The target is a phage protein.

Target sequence: MSQLTSLTDFLIASMPKRAMQGFDSQMDEITFIPAQRDIGLGQYRIAVIRYNAVLTWERYPYREHDPKILMTLLMAWLSEDASGLLEETGLESELPEFDIDIIDQDTAIVVVTLPLADALDLIPDKDGPIPFDGQRWRLAAPDIWQADEVTVIPRTEGQA

Starting minibinder sequence: SYEEQERIREELKQLYITINANYKELKQHRLLSRDLRERSENAIRLLNYVLEEYDGDMSEIKEKVLPELYEIMNEQDEVLKEWREAQ

Structure prediction before any mutation:
Amino acid sequence: MSQLTSLTDFLIASMPKRAMQGFDSQMDEITFIPAQRDIGLGQYRIAVIRYNAVLTWERYPYREHDPKILMTLLMAWLSEDASGLLEETGLESELPEFDIDIIDQDTAIVVVTLPLADALDLIPDKDGPIPFDGQRWRLAAPDIWQADEVTVIPRTEGQA
Amino acid sequence: SYEEQERIREELKQLYITINANYKELKQHRLLSRDLRERSENAIRLLNYVLEEYDGDMSEIKEKVLPELYEIMNEQDEVLKEWREAQ
């Protein structure tokens, strides 16, 4: 599970469903950090990736859910659930950057940017897609890569 | 033999259940050192792969990883025991 997915799951669990309906996330500027090492159990870390996580709420209901609660949730996740991989690789972590633009009496545009890192870890797999070091591997913790768009289910097709 | 493969599979399944349950309890109480957290997560994802997707020789898996899996579980148990006694 990527750090972005971990953060997103935490926010979904901690915030009202209405606040999350306009939410999108993305990884920007993904870079590789050489951090190869044996991580036990036959597993191998081939690299760490660093990216700018961009979290966007297009219609944040700021009168119903104070943006300071969101700020607090992000700092709580960073303190307790973030991996610490940036520090392990010798890179300085940066704190989240918030942009809040009130667009009417009920909603705002909220954009949060923060650096995250994920390990690219390999599990031995004779049938795996990754050839490395004389054997075959699979990715240990693959993410589900999804489109940034909200899937709209038409009333006749999506009413199951 | 098929019976031996199933015995190994069952042993790994019990380790998975225990390591995963210990991990969740340790995480809930903020008892995971960085090292133990990483090793626990690595164990959980390996066991999930082996139990759900691996279709090879379970004897090879057992030989390669079982001692380390028990070391992880024992460390988890020790941390939980110490925390419970301090309550």
């Amino acid at each position: 599970m990527s750090q972005l997915t971990s953060l997103t799951d935490f926010l979904i669990a901690s915030m009202p469903k209405r606040a999350m309906q306009g939410f999108d996330s993305q990884m920007d500027e993904i870079t590789f950090i050489p951090a190869q090492r044996d991580i036990g159990l036959g597993q191998y870390r081939i690299a760490v990736i660093r990216y700018n996580a961009v979290l966007t709420w297009e219609r944040y209901p700021y009168r119903e859910h104070d943006p300071k609660i969101l700020m607090t949730l992000l700092m709580a996740w960073l303190s307790e659930d973030a991996s610490g991989l940036l520090e392990e690789t010798g890179l300085e972590s940066e704190l989240p950057e918030f942009d809040i633009d009130i667009i009417d009496q009920d909603t705002a545009i909220v954009v949060v940017t923060l650096p995250l890192a994920d390990a690219l870890d390999l599990i031995p797999d004779k049938d795996g897609p990754i050839p490395f070091d004389g054997q075959r591997w699979r990715l240990a913790a693959p993410d589900i890569w999804q489109a940034d768009e909200v899937t709209v289910i038409p009333r006749t097709e999506g009413q199951a | 033999s098929y019976e031996e493969q199933e015995r190994i599979r069952e042993e790994l399944k019990q380790l998975y259940i225990t390591i995963n349950a210990n991990y969740k309890e340790l995480k809930q109480h903020r008892l995971l050192s960085r090292d133990l957290r990483e090793r626990s997560e690595n164990a959980i994802r390996l066991l999930n792969y082996v139990l759900e997707e691996y279709d090879g020789d379970m004897s090879e898996i057992k030989e390669k990883v079982l001692p380390e899996l028990y070391e992880i579980m024992n460390e988890q148990d020790e941390v939980l025991k110490e925390w419970r006694e301090a309550q």

All structures and binding effects described here are computed predictions, not measurements.

## Round 1: Glu60

How does the binder's Glu60→Ser variant stack up against its parent, the starting design?

Prediction: Roughly level, so the parent stays. The binder's placement shifts, but neither side chain at this helix 3 position keeps in contact with the target.

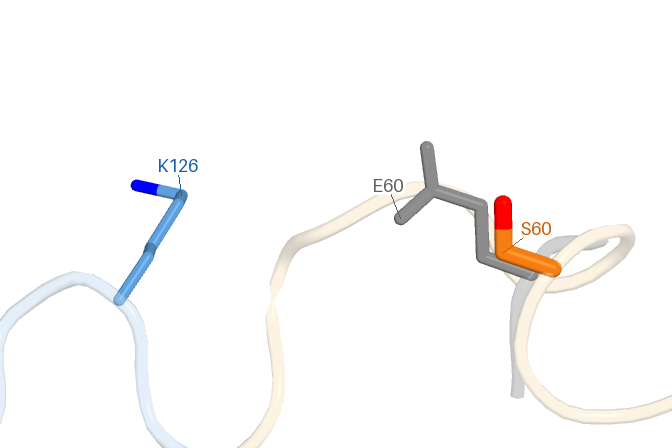
Glu60→Ser near target Lys126, with the old side chain gray, the new one orange and target residues blue. Dashes in these pictures mark polar contacts in a single prediction; the text goes by what most predictions agree on, which may be fewer bonds.

## Round 2: Glu53

Does Glu53→Gln qualify as an improvement?

Prediction: It doesn't; binding is flat, and Glu53 stays. This helix 2 glutamate forms a salt bridge with target Arg138, which neutral glutamine only grazes in a shifted pose. The bridge seems to add little.

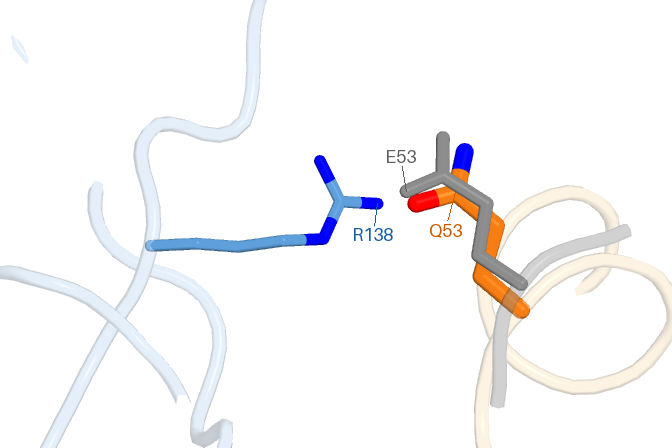
Glu53→Gln beside target Arg138.

## Round 3: Arg34 and Asn42

Is binding preserved, improved or reduced following Arg34→Ser plus Asn42→Val?

Prediction: Improved, and this variant becomes the parent. Both positions lie in helix 2. Ser34 gives up arginine's salt bridge to target Glu87 and merely brushes Glu88. Val42 loses asparagine's hydrogen bond to the backbone of target Ile39, but keeps its own backbone bond to Gln43 and nestles against Ile39, Leu41 and Gln43. A nonpolar side chain plausibly suits this greasy patch, though the pose also moves and neither mutation can be credited alone.

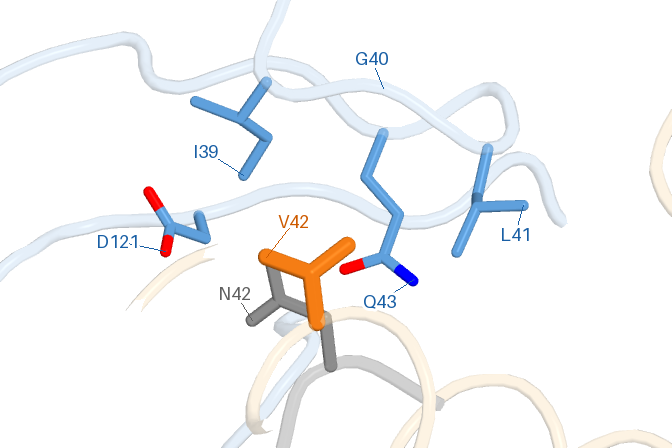
Asn42→Val among target Ile39, Leu41 and Gln43.

## Round 4: Val42

What does Val42→Glu do to affinity?

Prediction: It lowers it sharply, and Val42 stays. The variant has no reliable bound pose. Glutamate probably pays heavily for bringing a charge against target Ile39 and Leu41, where valine makes hydrophobic contact.

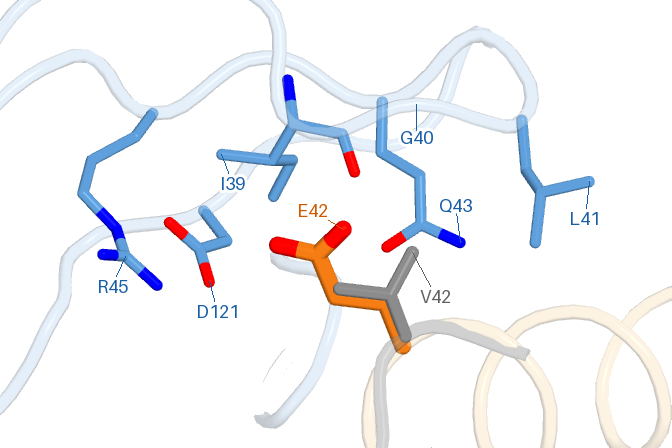
Val42→Glu overlaid on the parent's pose, near target Ile39, Leu41 and Gln43.

## Round 5: Leu69

Does the Leu69→Gly variant lose affinity?

Prediction: Yes, a great deal, so it is dropped. Leu69 in helix 3 rests on target Leu41, and the variant cannot be placed with confidence. Glycine likely removes that packing and may also loosen the helix.

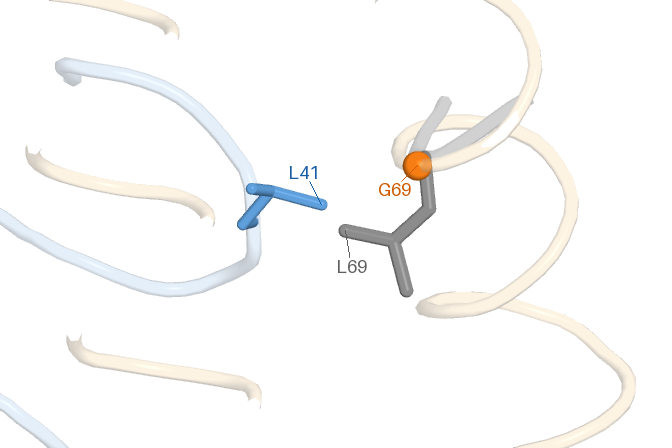
Leu69→Gly overlaid on the parent's pose, beside target Leu41.

## Round 6: Glu68

Does Glu68→Asp reduce the binder's hold on the target?

Prediction: Yes, the hold is reduced, and Glu68 stays. From helix 3, glutamate lies against target Leu41 and hydrogen-bonds to its backbone. Aspartate keeps the charge but, being one carbon shorter, may not reach. Its pose is uncertain.

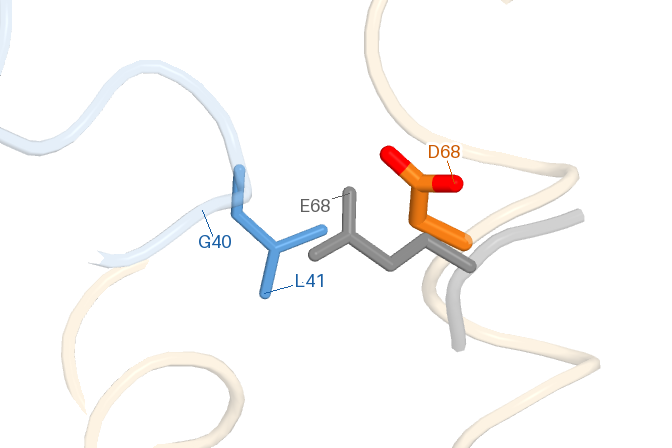
Glu68→Asp beside target Gly40 and Leu41.

## Round 7: Glu38

How does Glu38→Gln compare with the parent on binding?

Prediction: Behind it, so the parent stands. Glu38 in helix 2 forms salt bridges with target Arg37 and Arg45, despite the nearby negative charge of target Glu88. The variant's placement is unresolved, but losing those attractions presumably outweighs relief from the repulsion.

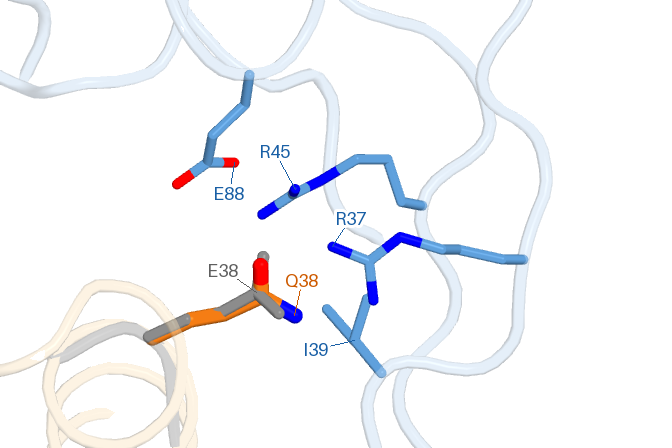
Glu38→Gln overlaid on the parent's pose, near target Arg37, Arg45 and Glu88.

## Round 8: Val42

If only gains in binding count, does Val42→Thr qualify?

Prediction: It doesn't; binding goes down. Threonine has nearly valine's shape but swaps a methyl for a hydroxyl. No dependable pose emerges, yet the result suggests that the patch around target Ile39 and Leu41 disfavors even uncharged polar groups.

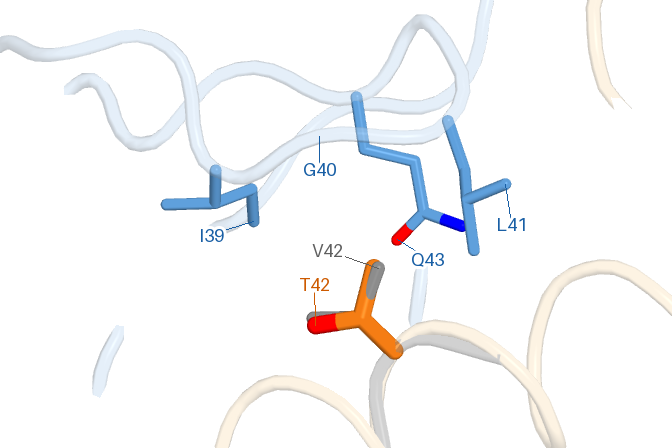
Val42→Thr overlaid on the parent's pose, near target Ile39, Leu41 and Gln43.

## Round 9: Leu69

Is binding preserved, improved or reduced after Leu69→Met?

Prediction: Greatly reduced, and Leu69 stays. Methionine is hydrophobic too, but the variant finds no convincing pose. Together with the glycine result, this suggests that leucine's branched shape matters, either against target Leu41 or within the binder's fold.

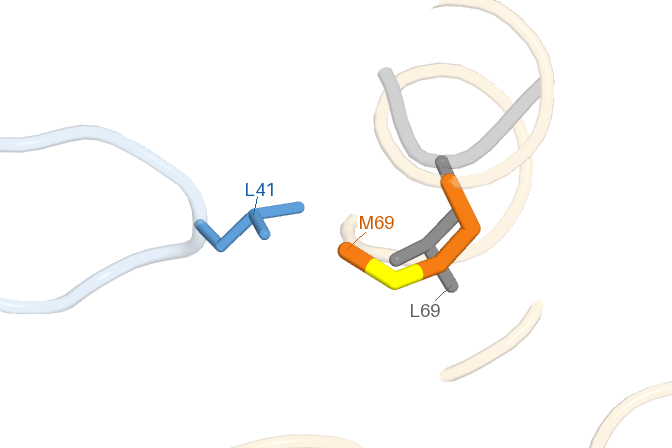
Leu69→Met overlaid on the parent's pose, beside target Leu41.

## Round 10: Arg30

What does Arg30→Met do to affinity?

Prediction: It lowers it, so Arg30 stays. From a binder loop, arginine leans on target Glu80 and forms a salt bridge with it. Methionine makes no lasting contact, probably because it has no charge to attract the glutamate.

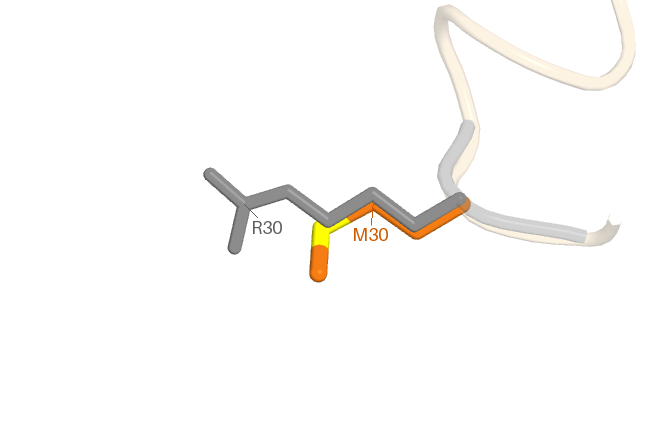
Arg30→Met with the parent overlaid on the new pose and no target residue close enough to draw.

## Round 11: Ala43 and Tyr49

Does combining Ala43→Ile with Tyr49→Arg cost affinity?

Prediction: Yes, the loss is large, and neither is kept. In the parent's helix 2, Ala43 just reaches target Leu41, while Tyr49 lies against target Ile123 and Arg138. Isoleucine may crowd its site, and arginine may repel Arg138. With paired mutations and no trustworthy pose, the causes cannot be separated here.

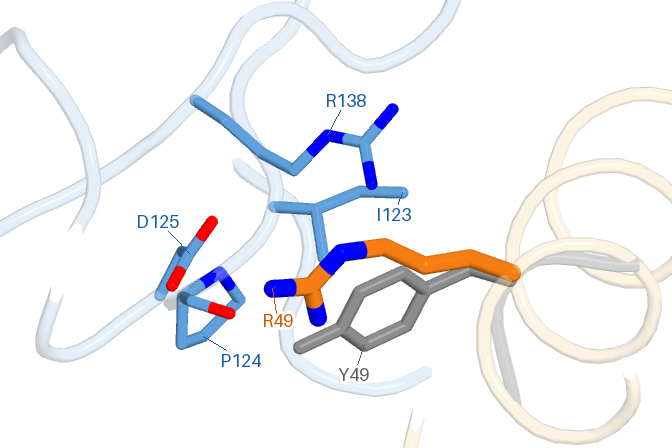
Tyr49→Arg overlaid on the parent's pose, near target Ile123, Asp125 and Arg138.

## Round 12: Glu68

Does Glu68→Tyr loosen the binder's hold?

Prediction: Yes, severely, and the parent stands. The bound arrangement is unclear, but a bulky ring probably cannot reproduce glutamate's hydrogen bond to the backbone of target Leu41. As with aspartate, geometry seems to matter.

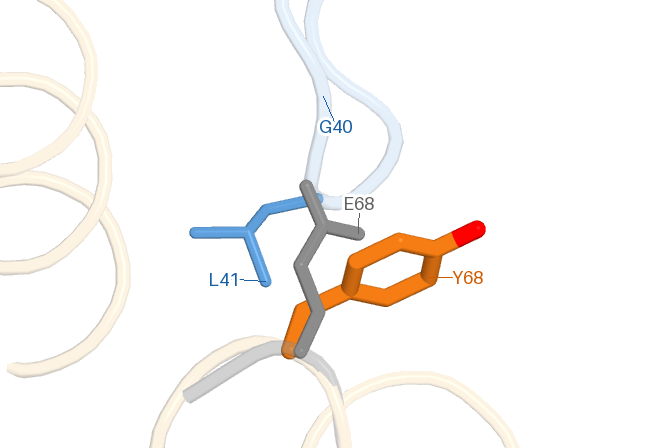
Glu68→Tyr overlaid on the parent's pose, beside target Gly40 and Leu41.

## Round 13: Tyr49 and Glu53

How does Tyr49→Arg with Glu53→Gly stack up against the parent?

Prediction: Behind it, so both are discarded. The variant, whose pose is uncertain, lacks both the ring that covers target Ile123 and Arg138 and the glutamate that pairs with Arg138. The earlier tolerance of Gln53 points toward the lost tyrosine, but glycine could also destabilize helix 2.

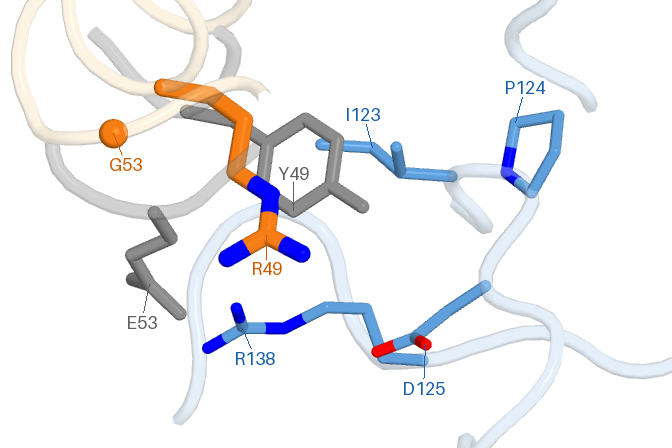
Tyr49→Arg and Glu53→Gly near target Ile123, Asp125 and Arg138.

## Round 14: Ala43

Does Ala43→Arg qualify as a gain?

Prediction: It doesn't; binding falls steeply, and Ala43 stays. Alanine scarcely meets target Leu41, yet its replacement leaves no reliable pose. There may be room only for a small side chain, which would also fit the variant carrying Ile43.

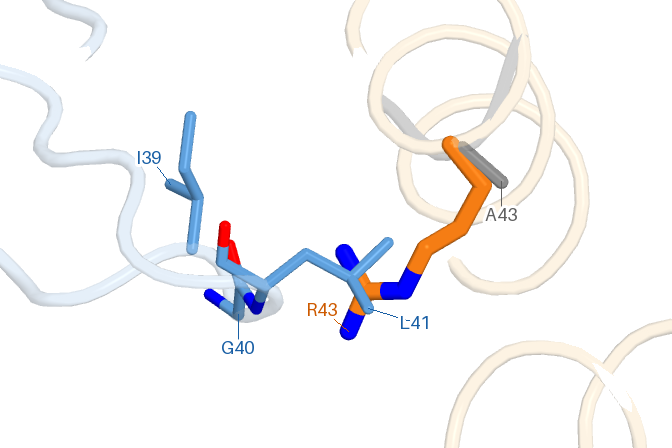
Ala43→Arg overlaid on the parent's pose, near target Ile39, Gly40 and Leu41.

## Round 15: Arg37

Is binding preserved, improved or reduced following Arg37→Lys in the binder?

Prediction: Preserved, and the parent is unchanged. This helix 2 arginine only skims target Ser83, and lysine keeps the charge without any persistent contact. There appears to be little to lose.

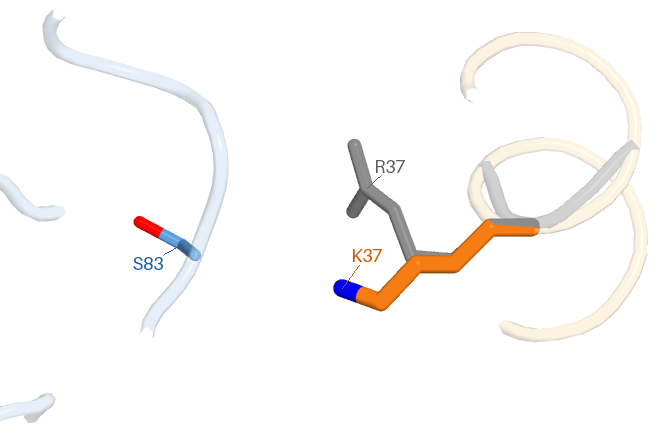
Arg37→Lys near target Ser83, with the parent overlaid on the new pose.

## Round 16: Val65

What does Val65→Tyr do to affinity?

Prediction: It raises it, and Tyr65 is carried forward. At this helix 3 position, both residues sit against target Leu41. The larger ring may cover the leucine more fully, but the unchanged contact partner does not itself explain the gain.

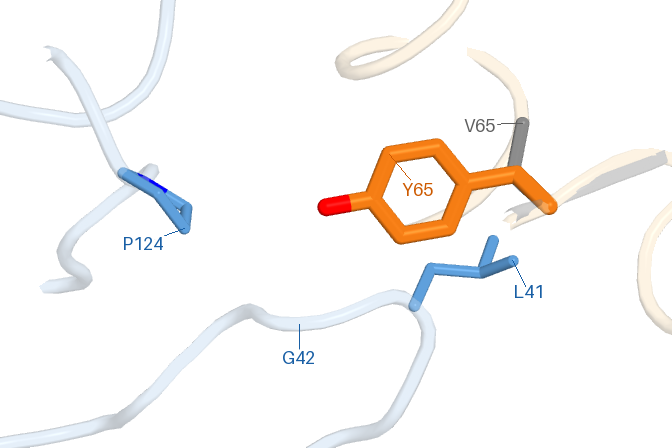
Val65→Tyr near target Leu41, Gly42 and Pro124, with the parent overlaid on the new pose.

## Round 17: Arg45

Does the binder's Arg45→Asn variant lose affinity?

Prediction: No, it gains affinity and becomes the parent. In helix 2, binder Arg45 hydrogen-bonds to target Gln43, forms a salt bridge with Asp121 and presses against Asp121, Ala140 and Ile144, but it also sits near the target's own Arg45. Asparagine keeps only the Ala140 contact.

As the pose adjusts, binder Tyr49 gains packing and a hydrogen bond with target Asp125. Meanwhile, binder Glu41 and Ile44 leave target Ile144, and binder Asp55 approaches the similarly charged target Asp127. Relief of the arginine repulsion and the new tyrosine contacts may outweigh these costs.

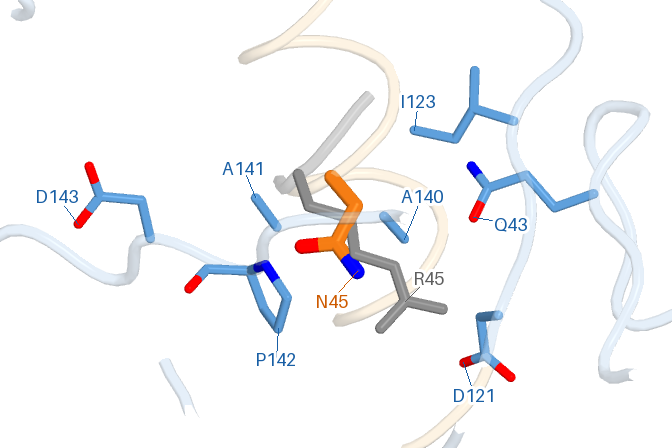
Arg45→Asn near target Gln43, Asp121 and Ala140.

## What the target wants

The best design carries Arg34→Ser, Asn42→Val, Arg45→Asn and Val65→Tyr. It is predicted to bind far better than the start, with a confidently modelled interface.

Final sequence: SYEEQERIREELKQLYITINANYKELKQHRLLSSDLRERSEVAINLLNYVLEEYDGDMSEIKEKYLPELYEIMNEQDEVLKEWREAQ

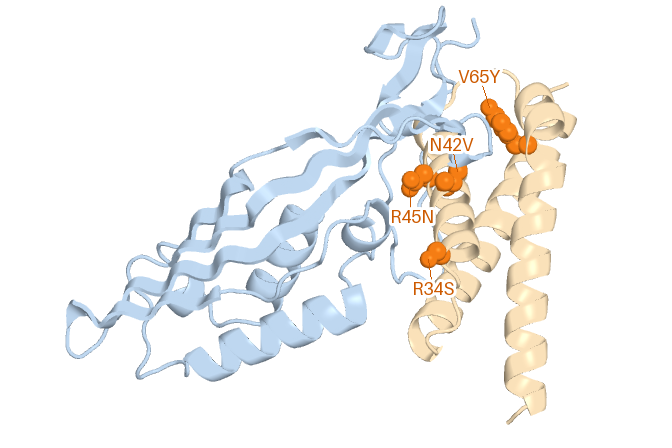
The final complex, with the target pale blue, the binder pale orange and side chains that differ from the start as orange spheres.

The predictions favor a binder that closely surrounds the target's loop residue Leu41, using Val42, Leu46, Tyr65, Glu68 and Leu69. Among the residues tried, they prefer nonpolar valine at 42, an aromatic ring at 65, glutamate's reach at 68 and leucine's shape at 69, with a small alanine at neighboring 43.

Around this center, they favor a negative charge at binder position 38, facing target Arg37 and Arg45, and neutral asparagine over arginine at binder position 45. Binder Tyr49, against target Ile123, Asp125 and Arg138, looks worth keeping, although it is only changed alongside other mutations. Arginine is preferred to methionine at binder position 30, though its salt bridge is not among the final contacts, which include one from binder Lys27 to target Asp81.

The predictions disfavor polar or charged groups at binder position 42, bulk at 43 and loss of charge at 38. Even conservative swaps at 68 and 69 reduce computed binding, whereas Lys37, Gln53 and Ser60 each leave it about the same.